Scientist: The target is the ATP synthase epsilon chain from Mycoplasmopsis agassizii: MARTTRLTITTPEGVFFDDQVDIVTIRTSLGDLGLLANMEETIADLVISELHINHINTPKHRSVAIDSGIVYVKKDQITIVTSAAEFSENINIERARLAQDQAQKALNDLRRQGTIDSEQEARLKRSINRLKIASNKH

The starting binder is a nanobody: EVQLQASGGGLVQAGGSLRLSCAASRSRYKILRMGWYRQAPGKQRELVASIVLGFYKIYPDSVKGRFAISRDNAENTVYLQMNSLKPEDTAVYYCNTIVPGAGQFWGQGTQVTVSS

Modelled complex:
């Protein structure tokens, strides 16, 4: 029998997603992983990327712009804790472009001052990720 | 590179308490996750507590309700409060952190011994 597993995605603002899923596909620092029911317990990092709920090209598929975080895999539950999450259909392209421009300008100014700002680098990566995800819609 | 320094271990009677601390060097690193693991002789290292993104706390059933992890916002330090200690909690305790893109870093262990 095909088995589902419980996927929970939590942000500082609360629970973003909590439902049974067939598979969740994530990107870690070591590469992409498909997470299924009944896997061995593990913890992995989650990088700023596109997360896929269920199989691509099926009616149940959802795409999520996901920020950095942690994935905790248990036998019957997958827990994701992340800084932010947004369904692809909810991404505002103009807001993401503005965020990209603002983060890039701030990083350029800081570089002239000889300063490193990992928060602005994360904001830039987040905006680029969201623009890429939104642009892949047909 | 991140260096982790764990302290606070020792010998305690069953039912007692200990507080472990783990300080991370290079305070400008964003801490994705700080965690405590333990390893008893002849056993595999196991998770005891973690705090993710400063807000989400995870405990295995074996320590839930007895152990509490916390983070000092002003310092790059996490604490593990261990209450109602049992002889089976005897182990070397290690702190660990995950830095995005750089991997995991481990501290030196601190011995916790719980006598009956």

How does it sit?

Colleague: Every structure and binding effect here is a computed prediction, not a measurement. Numbering runs sequentially along each chain, without an antibody scheme. The binder lies mostly against the target's strands. Binder L32 and R33 in CDR1, V52 in CDR2 and I98 in CDR3 gather around target I70. Also in CDR2, L53, F55 and Y56 surround target V81, and I58 meets target Y72. Binder K30 forms a salt bridge with target E119.

Scientist: Does binding get worse or better with R28H, in CDR1?

Colleague: Most likely neither. Arginine only grazes S118 on a target helix, and histidine does the same, so there seems to be little to lose. The starting design stays.

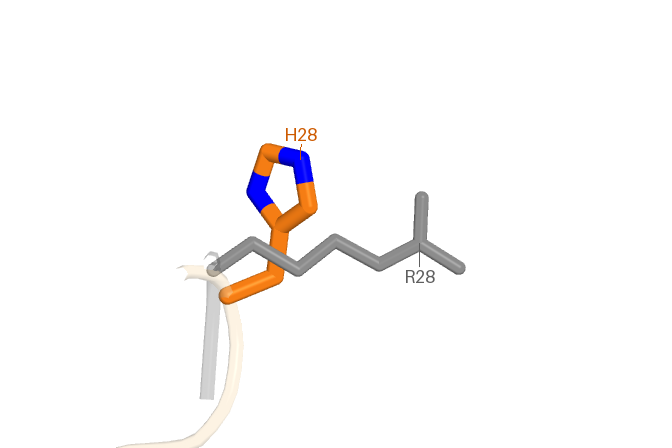
R28H, with no target residue close enough to draw; close-ups show old side chains in gray, new ones in orange and target residues in blue. Each close-up shows one of several predicted models, with close polar atoms joined by dashes; some don't hold up in repeat predictions, and the text doesn't count them.

Scientist: Does the F55I variant bind less well than the starting design?

Colleague: Yes, far less well, by prediction. Binder F55 rests against target T10, T11, P12 and V81, while the isoleucine variant cannot be placed with confidence. Both side chains are hydrophobic, so this patch probably needs the broad, flat ring.

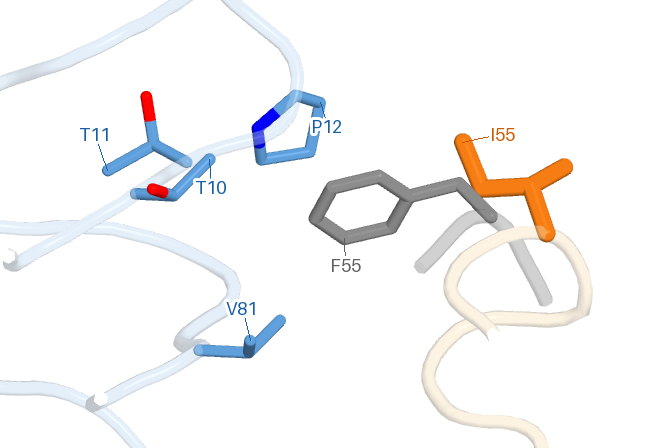
F55I beside target T10, T11, P12 and V81.

Scientist: Is it true that L32Y with L53P binds more poorly?

Colleague: Yes, the predicted loss is large. Binder L32 lies on target S68, G69 and I70, and L53 on target V81 and T82. The variant has no reliable pose. Tyrosine may be too bulky, and proline may distort CDR2, but their effects cannot be separated.

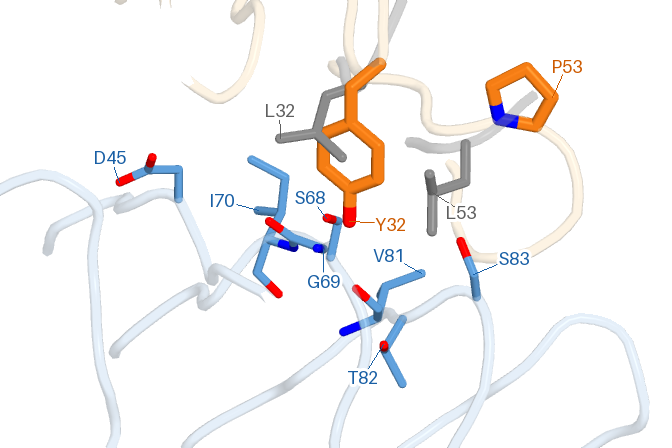
L32Y and L53P overlaid on the earlier pose, near target S68, G69, I70, V81 and T82.

Scientist: What's the binding outcome of V52I?

Colleague: A predicted improvement, making this the best design so far. Isoleucine keeps valine's contacts with target I70 and V81, and binder I98 now also reaches target I43. One extra carbon plausibly fills the space between these hydrophobic strand residues more snugly.

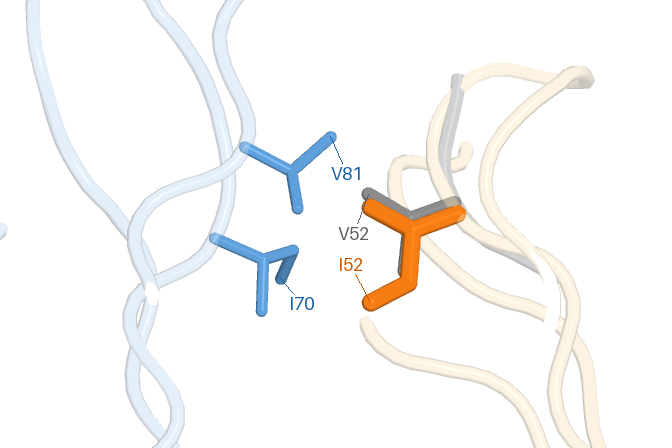
V52I beside target I70 and V81.

Scientist: Does the variant with I58L and I98Q bind more tightly than the best design so far?

Colleague: No, it is expected to bind about as tightly. Leucine at 58 meets target Y72 as isoleucine does. Glutamine at 98 loses target I43 but stays on I70, perhaps through its nonpolar stem. Neither mutation is carried forward.

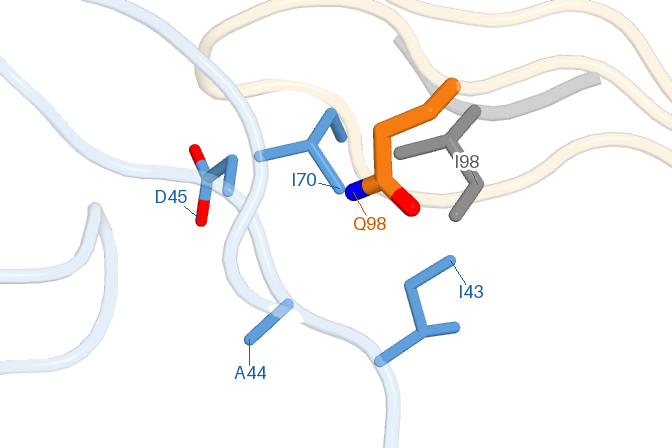
I98Q near target I43, D45 and I70.

Scientist: Can you tell me whether binding gets worse or better with K30R and P100E together?

Colleague: Better, most likely, and both are kept. Before the change, binder K30 only brushes target S83; arginine forms a salt bridge with target D67 and leans on A122. In CDR3, P100 skims target D45, whereas glutamate hydrogen-bonds to target S68. Both find polar partners in a target loop, so either could be responsible.

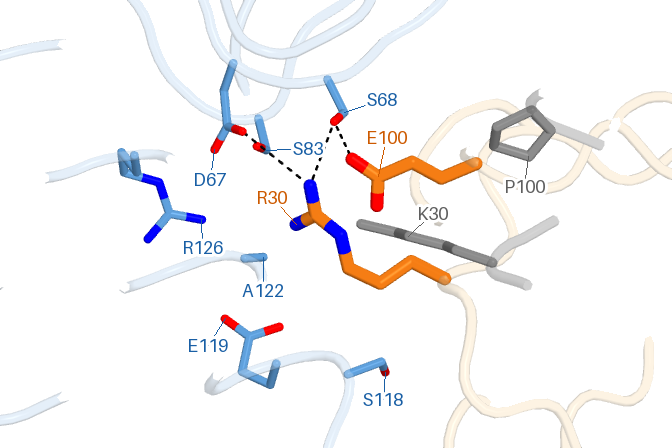
K30R and P100E with target D67, S68, S83 and A122.

Scientist: Does R28K bind less well than the best design so far?

Colleague: No, about as well in the prediction. Arginine here rests on target I116, while lysine lightly touches I116 and S118. The charge is preserved, and the looser contact appears unimportant. R28 stays.

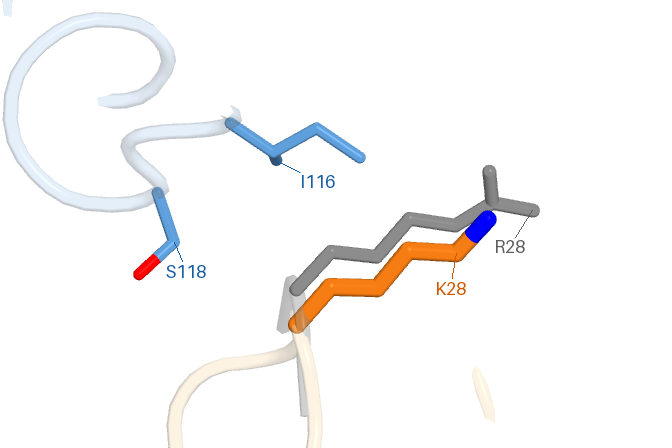
R28K beside target I116 and S118.

Scientist: Would I be right that F55Y with Y56R binds more poorly?

Colleague: Yes, modelled binding is far poorer. The pose shifts, and tyrosine at 55 has no lasting contact, giving up target T10, T11, P12 and V81. Position 56 leaves target T10 and V81, its arginine instead lying against target I43 and hydrogen-bonding to that residue's backbone. Adding a hydroxyl and a charge may make this patch costly to bury, though neither mutation is isolated.

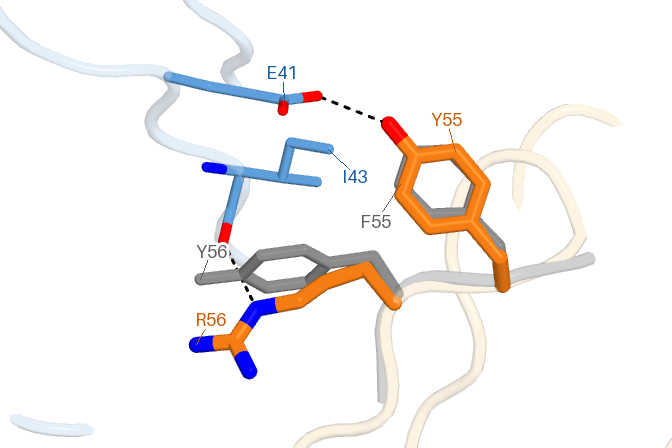
F55Y and Y56R near target E41 and I43, with the old binder overlaid on the new pose.

Scientist: What happens to binding with L32K and I52T?

Colleague: A large predicted reduction. Binder L32 covers target S68 and I70, and I52 spans target I70 and V81. With both replaced, no dependable pose emerges. A charge and a smaller, polar side chain are probably poor partners for the hydrophobic I70.

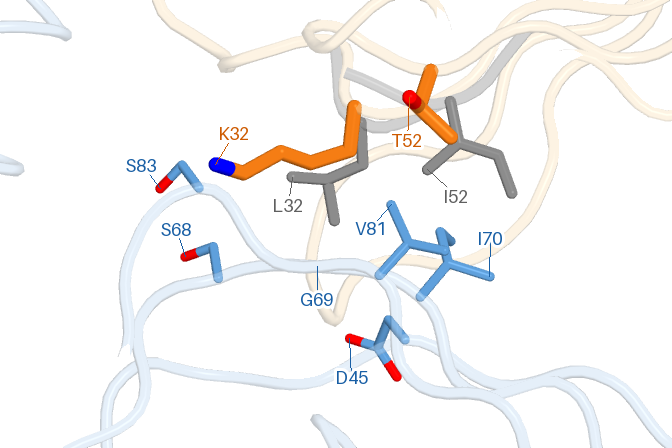
L32K and I52T overlaid on the earlier pose, near target S68, I70 and V81.

Scientist: Does L53S bind more tightly than the best design so far?

Colleague: No, less tightly, as computed. Leucine presses against target V81, T82 and S83, which serine hardly reaches. Even beside the target's hydroxyl groups, nonpolar bulk seems more useful than a short hydrogen-bonding side chain.

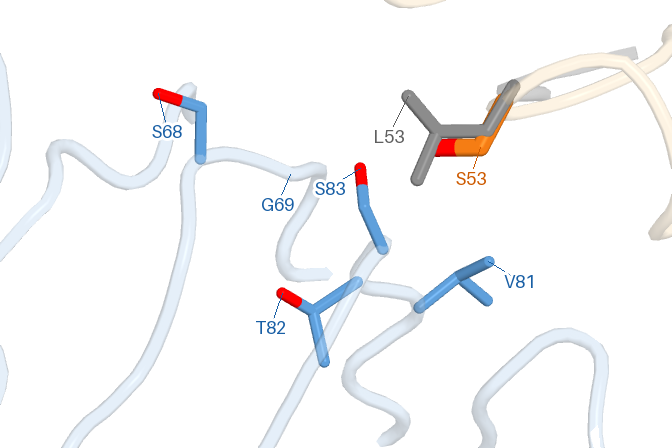
L53S beside target V81, T82 and S83.

Scientist: Can you tell me whether binding gets worse or better with the R30K variant, which goes back to lysine?

Colleague: Most likely neither. Arginine's contacts with target D67 and A122 give way to a hydrogen bond with target S83. The salt bridge therefore looks dispensable, which hints that P100E supplies much of the earlier gain. R30 stays.

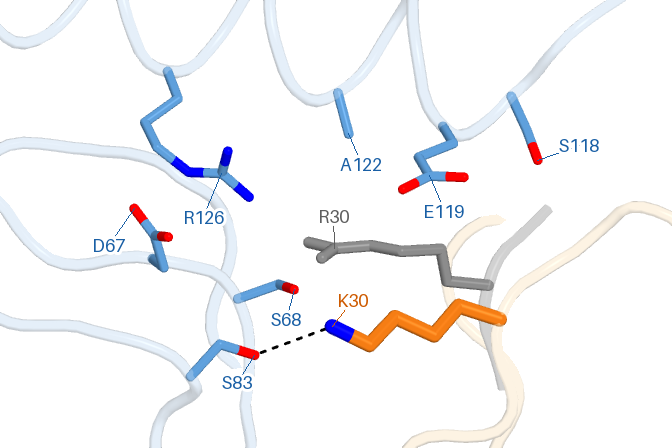
R30K near target D67, S83 and A122.

Scientist: Does the Y29H variant, in CDR1, bind less well?

Colleague: No, it is predicted to bind about as well. Neither ring keeps a stable contact with the target here, which may explain the indifference. Y29 stays.

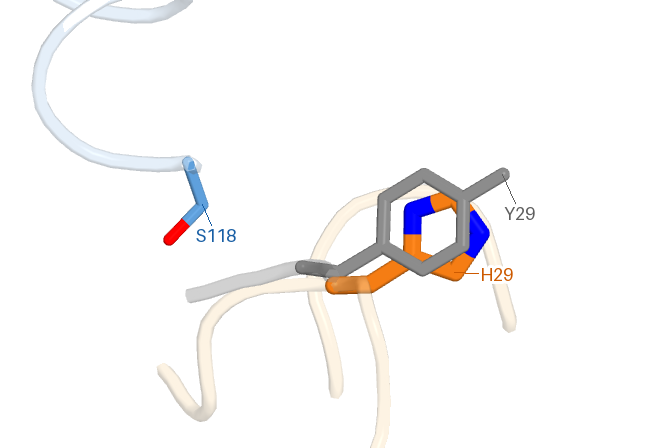
Y29H near target S118.

Scientist: Is it true that R33A binds more poorly than the best design so far?

Colleague: No, it is predicted to bind more strongly, and it is carried forward. Arginine lies against target I43 and I70; alanine keeps only I70, while binder framework residue L47 gains contact with target Y72. Removing a long, charged side chain from a hydrophobic surface may let the binder settle closer.

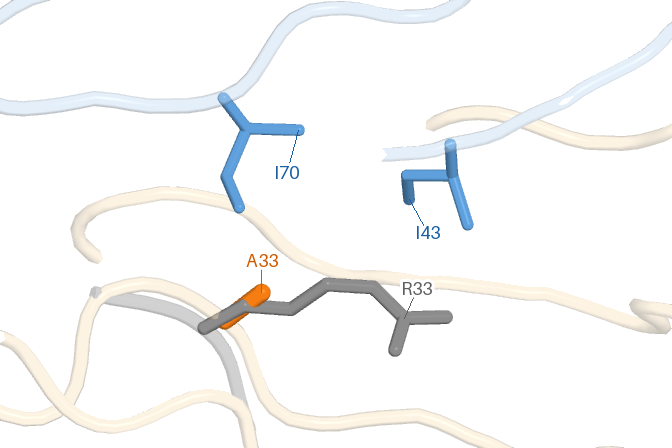
R33A beside target I43 and I70.

Scientist: What's the outcome of combining R28K, Y56F, K57P and A102Q?

Colleague: An improvement in predicted binding, so all four are kept. Position 28 goes from brushing target I116 and S118 to a backbone hydrogen bond with S118. Phenylalanine at 56 retains tyrosine's contacts with target T10, T79 and V81, without a hydroxyl to accommodate. Positions 57 in CDR2 and 102 in CDR3 have no persistent contact before or after. Binder framework residue D61 also gains a salt bridge with target K74. No single mutation can take the credit, and R28K alone makes no clear difference in the earlier variant.

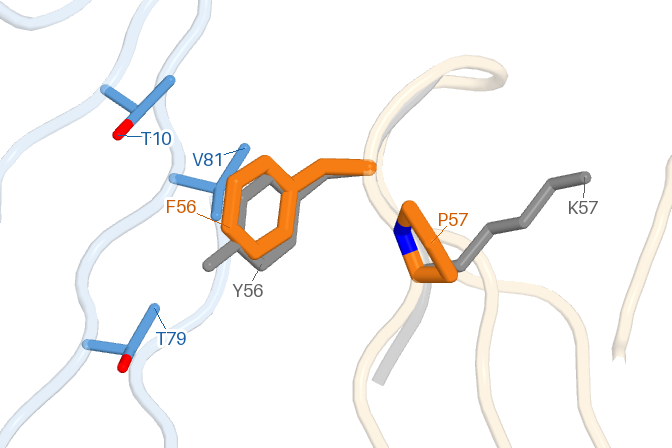
Y56F and K57P near target T10, T79 and V81.

Scientist: Does the variant with Y29F, P57K, E100S and Q102R bind more tightly?

Colleague: No, less tightly in the model. Binder Y29 by now rests on target S118, and phenylalanine loses that contact. Serine at 100 only grazes target S68, giving up glutamate's hydrogen bond. Positions 57 and 102 still make no regular contact. Binder I98 regains target I43, but the bridge from binder D61 to target K74 disappears. The lost polar contacts could explain the decline, though the causes are entangled.

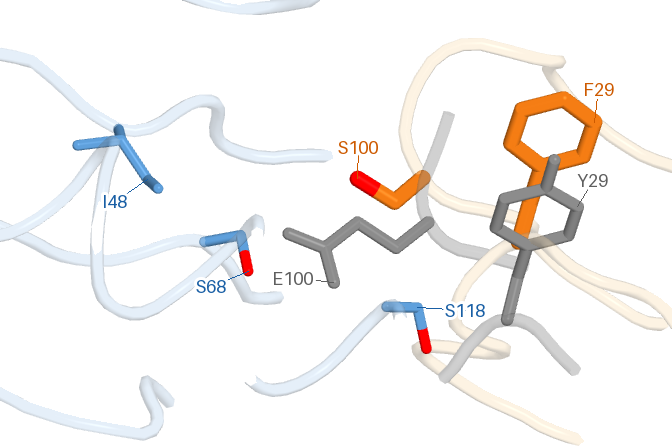
E100S and Y29F near target I48, S68 and S118.

Scientist: Does binding get worse or better with F55H?

Colleague: Worse, most likely. Histidine fails to hold phenylalanine's contacts with target T10, T11, P12 and V81, and binder L53 loses target S83. A smaller, more polar ring is apparently not enough. Taken with F55I, this suggests the site wants both flatness and hydrophobicity.

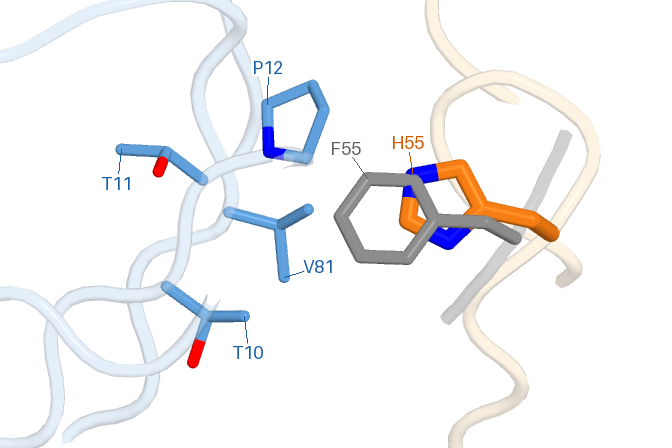
F55H beside target T10, T11, P12 and V81.

Scientist: Does the variant with R30V, L32H, L53A and I98V bind less well?

Colleague: Yes, far less well, by prediction. Beforehand, binder R30 hydrogen-bonds to target S83, though close to the like charge of target R126. Binder L32 covers target S68, G69 and I70, L53 covers target V81, T82 and S83, and I98 meets target I70. Afterwards the pose is too uncertain to assign contacts. Shortening 53 echoes L53S, and histidine may fit poorly at 32, but any of the four could contribute.

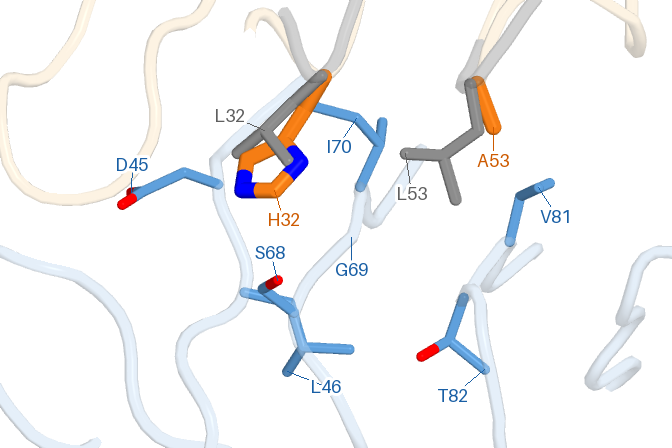
L32H and L53A near target S68, G69, I70, V81 and T82.

Scientist: Which design comes out best overall?

Colleague: The one carrying R28K, K30R, R33A, V52I, Y56F, K57P, P100E and A102Q. It is predicted to bind far better than the start, with a confidently modelled interface.

Its sequence is: EVQLQASGGGLVQAGGSLRLSCAASRSKYRILAMGWYRQAPGKQRELVASIILGFFPIYPDSVKGRFAISRDNAENTVYLQMNSLKPEDTAVYYCNTIVEGQGQFWGQGTQVTVSS

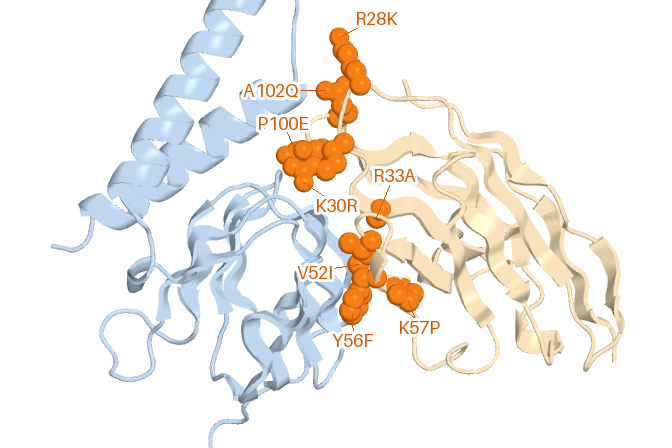
The final complex, with the target pale blue, the binder pale orange and side chains that differ from the start as orange spheres.

Scientist: So what does this target want from a binder?

Colleague: The predictions favor hydrophobic cover over target I70 and V81 and the neighboring T10 to P12 patch. On the binder, that means phenylalanine at 55, isoleucine at 52, leucine at 53 and a small alanine at 33. They also favor keeping leucine at 32 and an aromatic ring at 56, although those positions change only alongside others.

Around that core, the favored design has binder E100 hydrogen-bonded to target S68 and binder D61 paired with target K74, with less certain individual value. Binder positions 28, 29, 30, 58 and 98 tolerate some substitution.

The predictions argue against a branched or more polar replacement at 55, a short side chain at 53 and arginine at 33. Variants that put charged or polar side chains at 32 or 52, or arginine at 56, also fare badly, in the combinations tried.